A nanobody on the surface of SecB

The surface this nanobody covers on its target, the protein-export chaperone SecB, is a patch of β-strands bordered by loops. The strands present hydrophobic side chains interspersed with glycines, while the loops add several polar groups.

Target sequence: MNEHAYSDTLPGAQQKAPLSSLKNVLIIGSQYLQRLSIDIHNTPAVFQGLPPQLHLGLIVDVTARQVSDEQSGFEVSLVIRAQGMRTAPSETDPSPELVYDIAMSYAGLFGFNTSMERTQAEQALLVDAPHHLFPAARTVLLNTIREAGFPTLNLQPIDFEVLWKTRRA

Starting binder: QVQLVESGGGLVQAGGSLRLSCGASGTGGTILYMGWYRQASGKQRELVASITLDGGTDYADSVKGRFTISRDNAKNTVYLQMNSLKPEDTAVYYCKAIIEPGMIFNSYWGQGTQVTVSS

Predicted starting complex, target first:
């Protein structure tokens, strides 16, 4: 979708990869939930006069750690903080009533079929891998909100490449 | 213990065909990836063809259209059909598997099989 910004337009960087003809570099293993917590504030009164939609604040991070000494097995964690608020923050109400606070980490095992240049390995683990994790993580998050008694909502796709580049800057 | 055993190498004239097999035993887990690599004398080992658990395949440019990788999941075996062989294909061919037994993500190599293509 937005990948063309970083494709073959890298100017003269060099060594743009003699590996351009091979694919399936990132090997995808099992996925699993690492952490899930929810705190619901002011129960049961919070359910009285509940608006049809809550304002959702979402903070997403991706971390990776090596879990295998040989052949570079990695655990990649998609870390999500999701806060439901009764209203959106504004000038007159910069800290609206917090309704629920969810902290979640959803992880998977990943590896490479060949040696990787460091920047390519980081992109695979911090951009490509979380793309594979997000569908299941989203399902867990939305189901948790629903089971807690609140309206569900649609989450927009996350651009993990933007997230990765923002963290590097 | 995981063991990978390659077979099917040998001597063949240019233009001929060979079929390599790699059987995996003792895996104790899911085979996520199997691939064929080759190493010609004095050169670095290079990926030739690979297949993932979901059936995705990949090929080096030098073998596209001539080589086909396939897998028999019931036998834990991967095959490399090599057609239209050239002297440049002469190498020791190695099988690699990436396996996830008990959430331990490891890779394994076979000992290799020689393929020699004569003019």
């Amino acid at each position: 979708m937005n990948e063309h910004a970083y494709s073959d337009t890298l100017p003269g960087a060099q060594q743009k990869a003699p590996l351009s003809s091979l694919k399936n570099v990132l090997i995808i293993g099992s996925q699993y939930l690492q952490r899930l917590s929810i705190d619901i504030h002011n129960t049961p009164a919070v359910f009285q006069g509940l608006p049809p939609q809550l304002h959702l604040g979402l903070i997403v991070d991706v971390t990776a750690r090596q879990v295998s000494d040989e052949q570079s097995g990695f655990e990649v964690s998609l870390v999500i903080r999701a806060q439901g608020m009764r209203t959106a923050p504004s000038e007159t109400d910069p800290s609206p009533e917090l309704v629920y606070d969810i902290a979640m980490s959803y992880a998977g095992l990943f590896g490479f079929n060949t040696s990787m240049e460091r920047t390519q390995a980081e992109q695979a683990l911090l951009v490509d891998a979380p793309h594979h994790l997000f569908p299941a993580a989203r399902t867990v998050l939305l189901n948790t909100i629903r089971e807690a008694g609140f309206p569900t909502l649609n989450l927009q796709p996350i651009d993990f490449e933007v997230l990765w580049k923002t963290r590097r800057a | 213990q995981v063991q990978l055993v390659e077979s099917g190498g040998g001597l063949v004239q240019a233009g001929g065909s060979l079929r390599l097999s790699c059987g995996a035993s003792g895996t104790g887990g899911t085979i996520l990836y199997m691939g064929w690599y080759r190493q010609a004398s004095g050169k670095q080992r290079e990926l030739v063809a690979s297949i993932t658990l979901d059936g995705g395949t990949d090929y080096a440019d030098s073998v596209k259209g001539r080589f086909t990788i396939s897998r028999d999941n019931a036998k834990n075996t991967v095959y490399l059909q090599m057609n239209s062989l050239k002297p440049e294909d002469t190498a020791v061919y190695y099988c690699k598997a990436i396996i996830e037994p008990g959430m331990i993500f490891n890779s394994y190599w076979g000992q290799g099989t020689q393929v020699t293509v004569s003019s």

Residues are numbered sequentially along each chain, not by an antibody scheme. Initially, the binder's CDR1 and CDR3 loops cover the strands around target I27, S30 and L109, while CDR2 meets the target loop at L22 to N24. Each step mutates the incumbent, the best design so far. All structures and binding effects here are computed, and only experiments could confirm them.

Step 1. Y59R replaces a CDR2 tyrosine that only grazes target L22. For this variant, binding to the target probably persists unchanged, and the starting design remains the incumbent. The arginine also just brushes L22, which suggests that neither side chain contributes much.

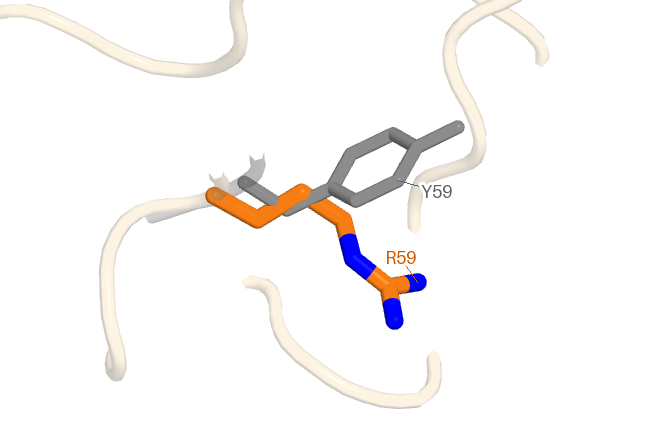
Y59R, with the old side chain gray and the new one orange; target residues, blue in other close-ups, are too distant to be drawn. These views use one predicted model apiece and draw its polar contacts as dashes; the text counts only contacts that most of the models share.

Step 2. S50N and D58M arrive together in CDR2. S50 brushes target N24, while D58 rests against target L22 and K23 and hydrogen-bonds to the K23 backbone. The interface is predicted to bind about as well, and neither mutation is kept. In a shifted pose, N50 hydrogen-bonds to N24, M58 only skims K23 and N24, and binder Y37 loses its hydrogen bond to the backbone of target N113. Gains and losses may cancel.

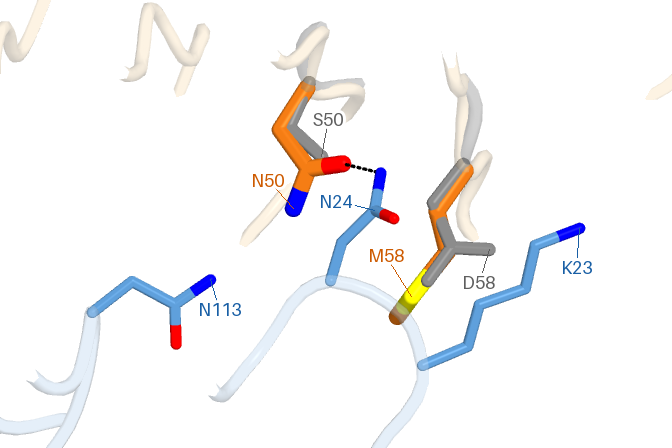
S50N and D58M near target K23, N24 and N113, with the old binder laid onto the new pose.

Step 3. T52V swaps a hydroxyl for a methyl in a CDR2 residue lying against target N24. With this change, binding would probably be much the same, so the incumbent stays. Valine keeps the contact, suggesting that the hydroxyl is dispensable.

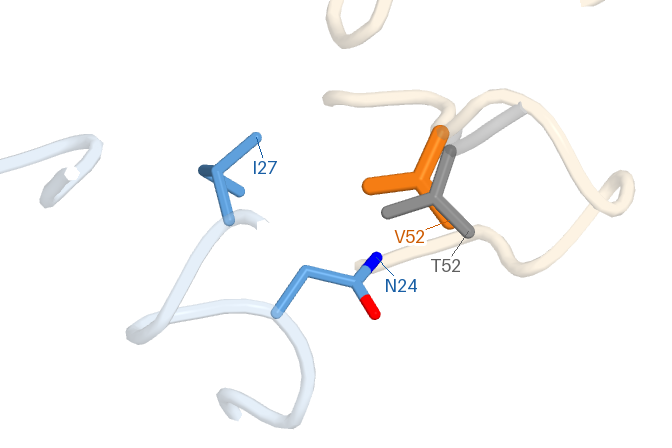
T52V with target N24 and I27.

Step 4. Consider D58Q, at the aspartate that touches target L22 and K23 and bonds to the K23 backbone. Relative to the incumbent, predicted affinity is neither clearly raised nor lowered, and the mutation is dropped. Glutamine reproduces these contacts despite a shift in pose, so the negative charge appears unnecessary.

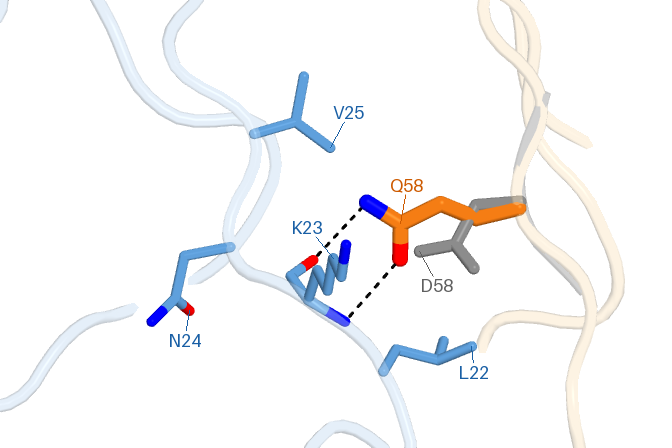
D58Q beside target L22 to V25, with the old binder laid onto the new pose.

Step 5. S50L puts leucine in place of the small serine that grazes target N24. Binding probably improves, and this variant becomes the incumbent. L50 settles against target V25, while binder Y37 and I98 lose their hydrogen bond and packing, respectively, with target N113. The new hydrophobic contact plausibly outweighs those losses.

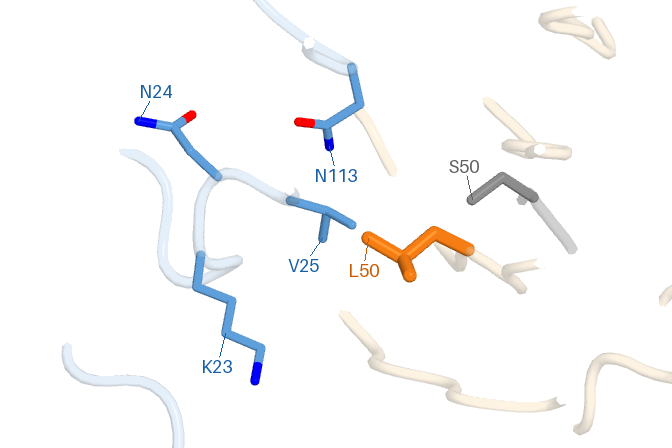
S50L with target K23, N24, V25 and N113.

Step 6. E100T shortens a CDR3 glutamate that lies against target G29, S30 and L109 and hydrogen-bonds to the backbone and side chain of S30. The interface is predicted to bind worse, so E100 stays. No reliable pose emerges, but threonine may be too short to reach the same partners.

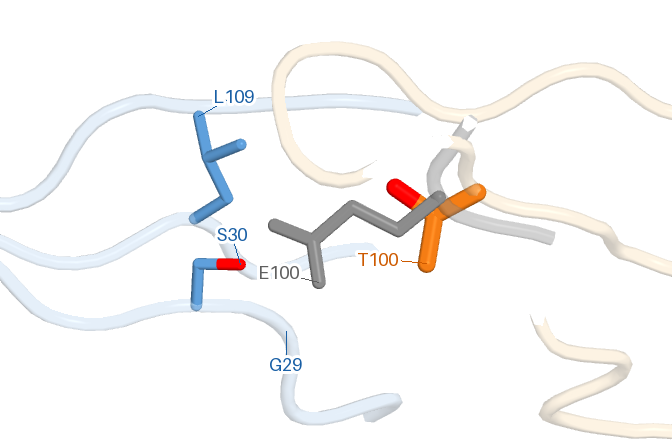
E100T with target G29, S30 and L109.

Step 7. M103F and S107T both alter CDR3. M103 sits on target S30, Y32 and L109, while S107 now only skims target E70 and S72. With both mutations, binding would probably be improved, and they join S50L in the incumbent. F103 covers the same patch, T107 grazes target Q71, and binder framework residue D61 gains contact with target S21. A rigid aromatic ring may suit the tyrosine and leucine better than flexible methionine does, although neither mutation is tested alone.

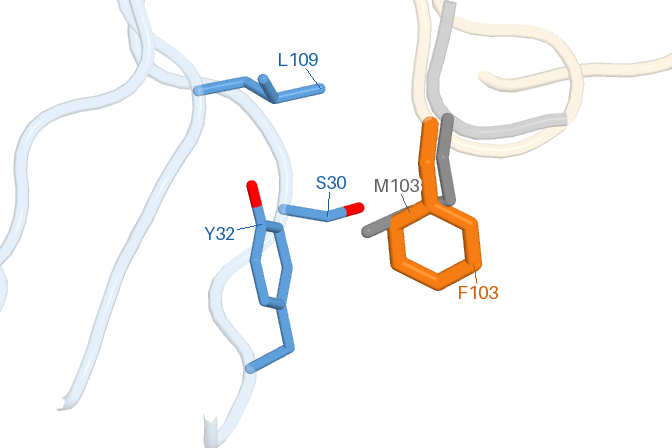
M103F with target S30, Y32 and L109.

Step 8. Consider K96I with I104R, both in CDR3. K96 hydrogen-bonds to the backbone of target N113, and I104 lightly touches target L109. Predicted affinity falls far below the incumbent's, and the pair is discarded. The variant cannot be placed with confidence. Isoleucine cannot supply lysine's hydrogen bond, and arginine brings charge near a hydrophobic residue, so either could be responsible.

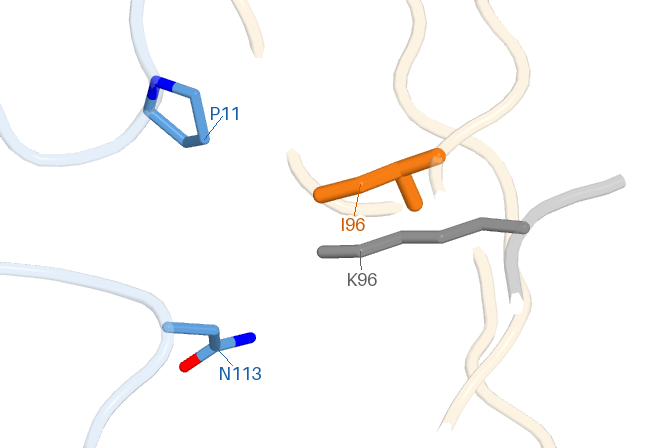
K96I with target P11 and N113.

Step 9. M34R changes a CDR1 residue with no consistent target contact. Binding probably stays about the same, and the incumbent stands. Arginine finds no lasting partner either. The pose shifts and binder D61 loses its packing and backbone hydrogen bond with target S21, hinting that these contacts are expendable.

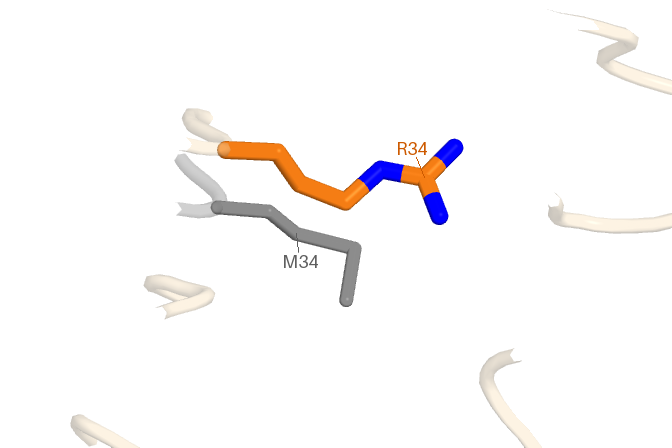
M34R, with no target residue near enough to be drawn.

Step 10. L50E and F103W change the CDR2 leucine on target V25 and the CDR3 phenylalanine on target S30, Y32 and L109. The interface is predicted to bind far worse, and neither is retained. Both new side chains keep those neighbours, and binder E50 and Y33 each gain a hydrogen bond to target N113, so the contacts alone do not explain the loss. Burying a charge beside valine could be costly, as could fitting the larger ring.

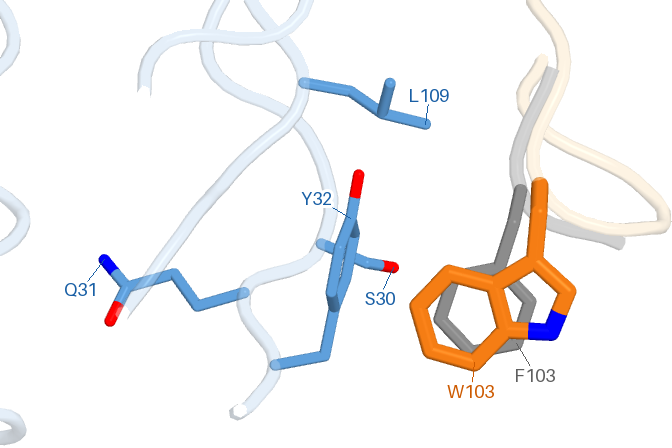
F103W with target S30, Q31, Y32 and L109.

Step 11. L32I moves the branch point of a CDR1 side chain resting on target I27 and G29. If it were adopted, binding would probably be compromised, so leucine stays. Isoleucine keeps only I27, while binder I98 loses its contact with that residue and binder D61 disengages from target S21. Shape seems to matter here beyond hydrophobicity.

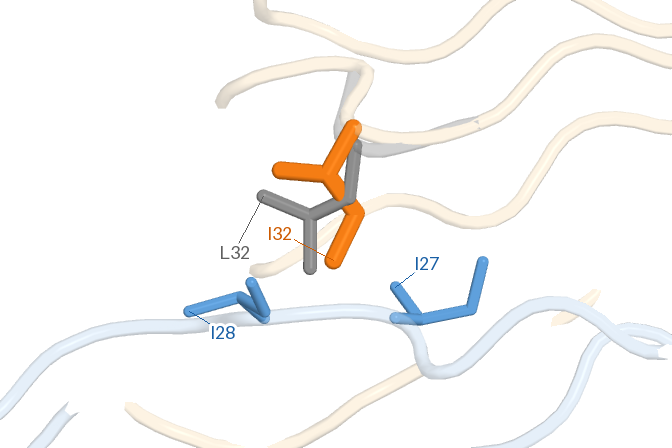
L32I near target I27 and I28, with the old binder laid onto the new pose.

Step 12. Consider E100L, which puts a hydrocarbon in place of the glutamate touching target G29 and hydrogen-bonding to S30. Predicted affinity is sharply lowered, and the incumbent is unchanged. There is no trustworthy pose to inspect. Taken with E100T, the result suggests that this site needs both reach and hydrogen-bond acceptors.

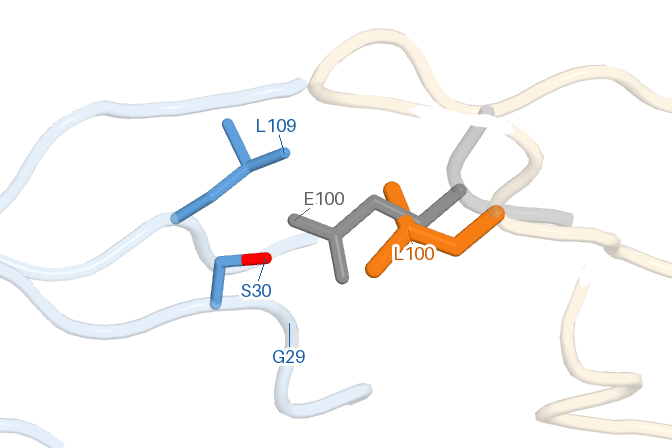
E100L with target G29, S30 and L109.

Step 13. L32F enlarges the CDR1 leucine on target I27 and G29, while D58S shortens the CDR2 residue that touches target L22 and bonds to the K23 backbone. Binding probably deteriorates greatly, and both are rejected. No dependable pose is found. Since binder position 58 tolerates other changes and position 32 resists even isoleucine, the phenylalanine is the likelier cause, though this step cannot separate them.

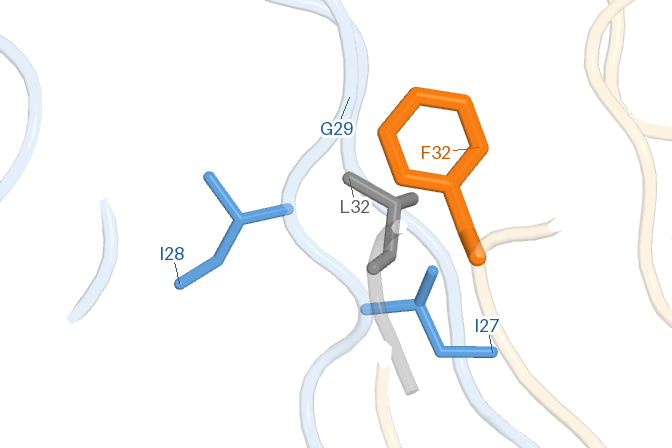
L32F with target I27, I28 and G29.

Step 14. Y33S removes a CDR1 ring that lies against target I27 and N113. The interface is expected to bind worse, so tyrosine remains. Serine still touches I27 and hydrogen-bonds to N113. In the shifted pose, binder Y37, L50 and I98 also gain contacts with N113, while binder D61 loses its backbone bond to target S21. These gains apparently cannot replace the ring's broad surface.

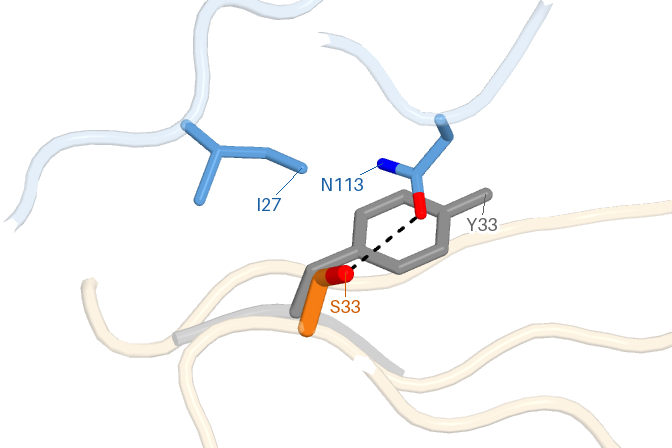
Y33S with target I27 and N113.

Step 15. Y33M puts a flexible hydrophobic chain in place of the same tyrosine on target I27 and N113. Binding would probably be weakened, and the mutation is set aside. Methionine keeps both neighbours, and binder Y37 and L50 gain contacts with N113, so lost partners do not explain the result. As with serine, the missing flat ring may be what matters.

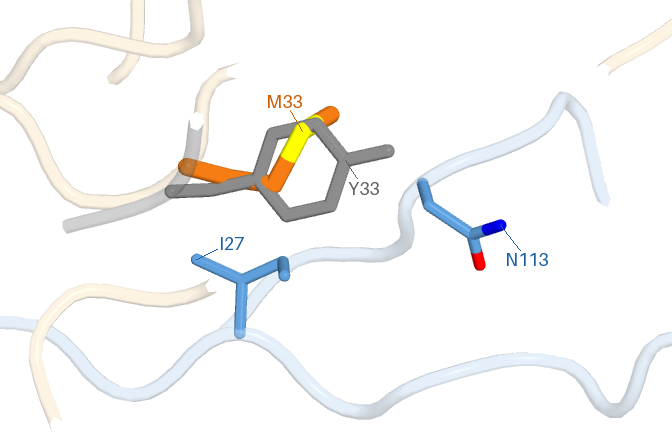
Y33M with target I27 and N113.

Step 16. Consider P101A, at a CDR3 proline with no lasting target contact. Relative to the incumbent, predicted affinity is raised, and the mutation is kept. Alanine has no steady partner either, and neighbouring binder E100 loses its packing against target G29. The contacts do not explain the gain, although releasing proline's backbone constraint may let the loop settle more comfortably.

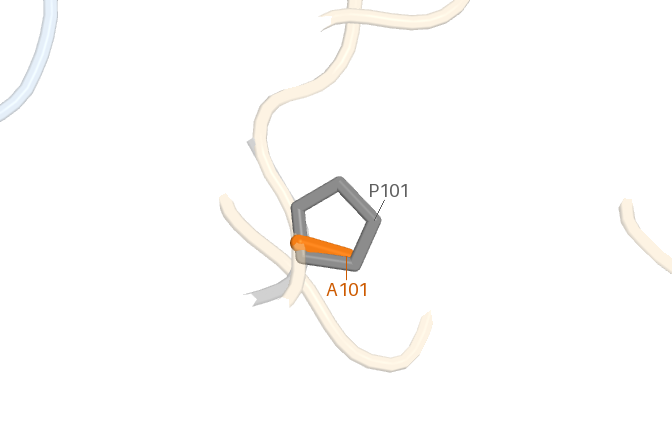
P101A, with no target residue near enough to be drawn.

The best design overall carries S50L, P101A, M103F and S107T. It is predicted to bind far better than the starting binder, with moderate confidence in the modelled interface.

Final binder: QVQLVESGGGLVQAGGSLRLSCGASGTGGTILYMGWYRQASGKQRELVALITLDGGTDYADSVKGRFTISRDNAKNTVYLQMNSLKPEDTAVYYCKAIIEAGFIFNTYWGQGTQVTVSS

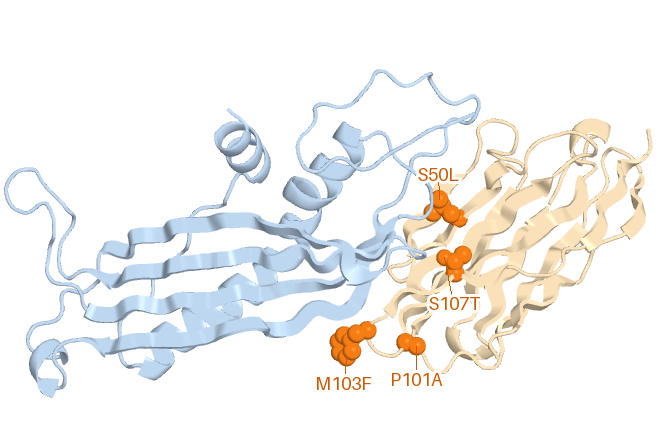
The final complex, with the target pale blue, the binder pale orange and side chains that differ from the start shown as orange spheres.

The predictions favor a binder that fits hydrophobic side chains closely to this surface: leucine at binder position 32 over target I27 and G29, tyrosine at 33 over target I27 and N113, and leucine at 50 against target V25. Phenylalanine at 103 covers target S30, Y32 and L109, though its benefit is seen only alongside S107T. Binder I98 on target I27, and binder F105 across target I27, G29 and L109 to G111, extend this cover but are never varied.

Among polar contacts, the predictions most clearly favor binder E100 bonding to target S30. Binder K96, which bonds to the target N113 backbone, is worth preserving on weaker evidence. Alanine is preferred to proline at binder position 101, while 34, 52, 58 and 59 tolerate the single mutations tried. The changes to avoid are replacing the binder's E100, removing its Y33 ring and reshaping its L32. Charge at 50 or 104 and larger side chains at 32 or 103 are also suspect, although each is disfavored only as part of a pair.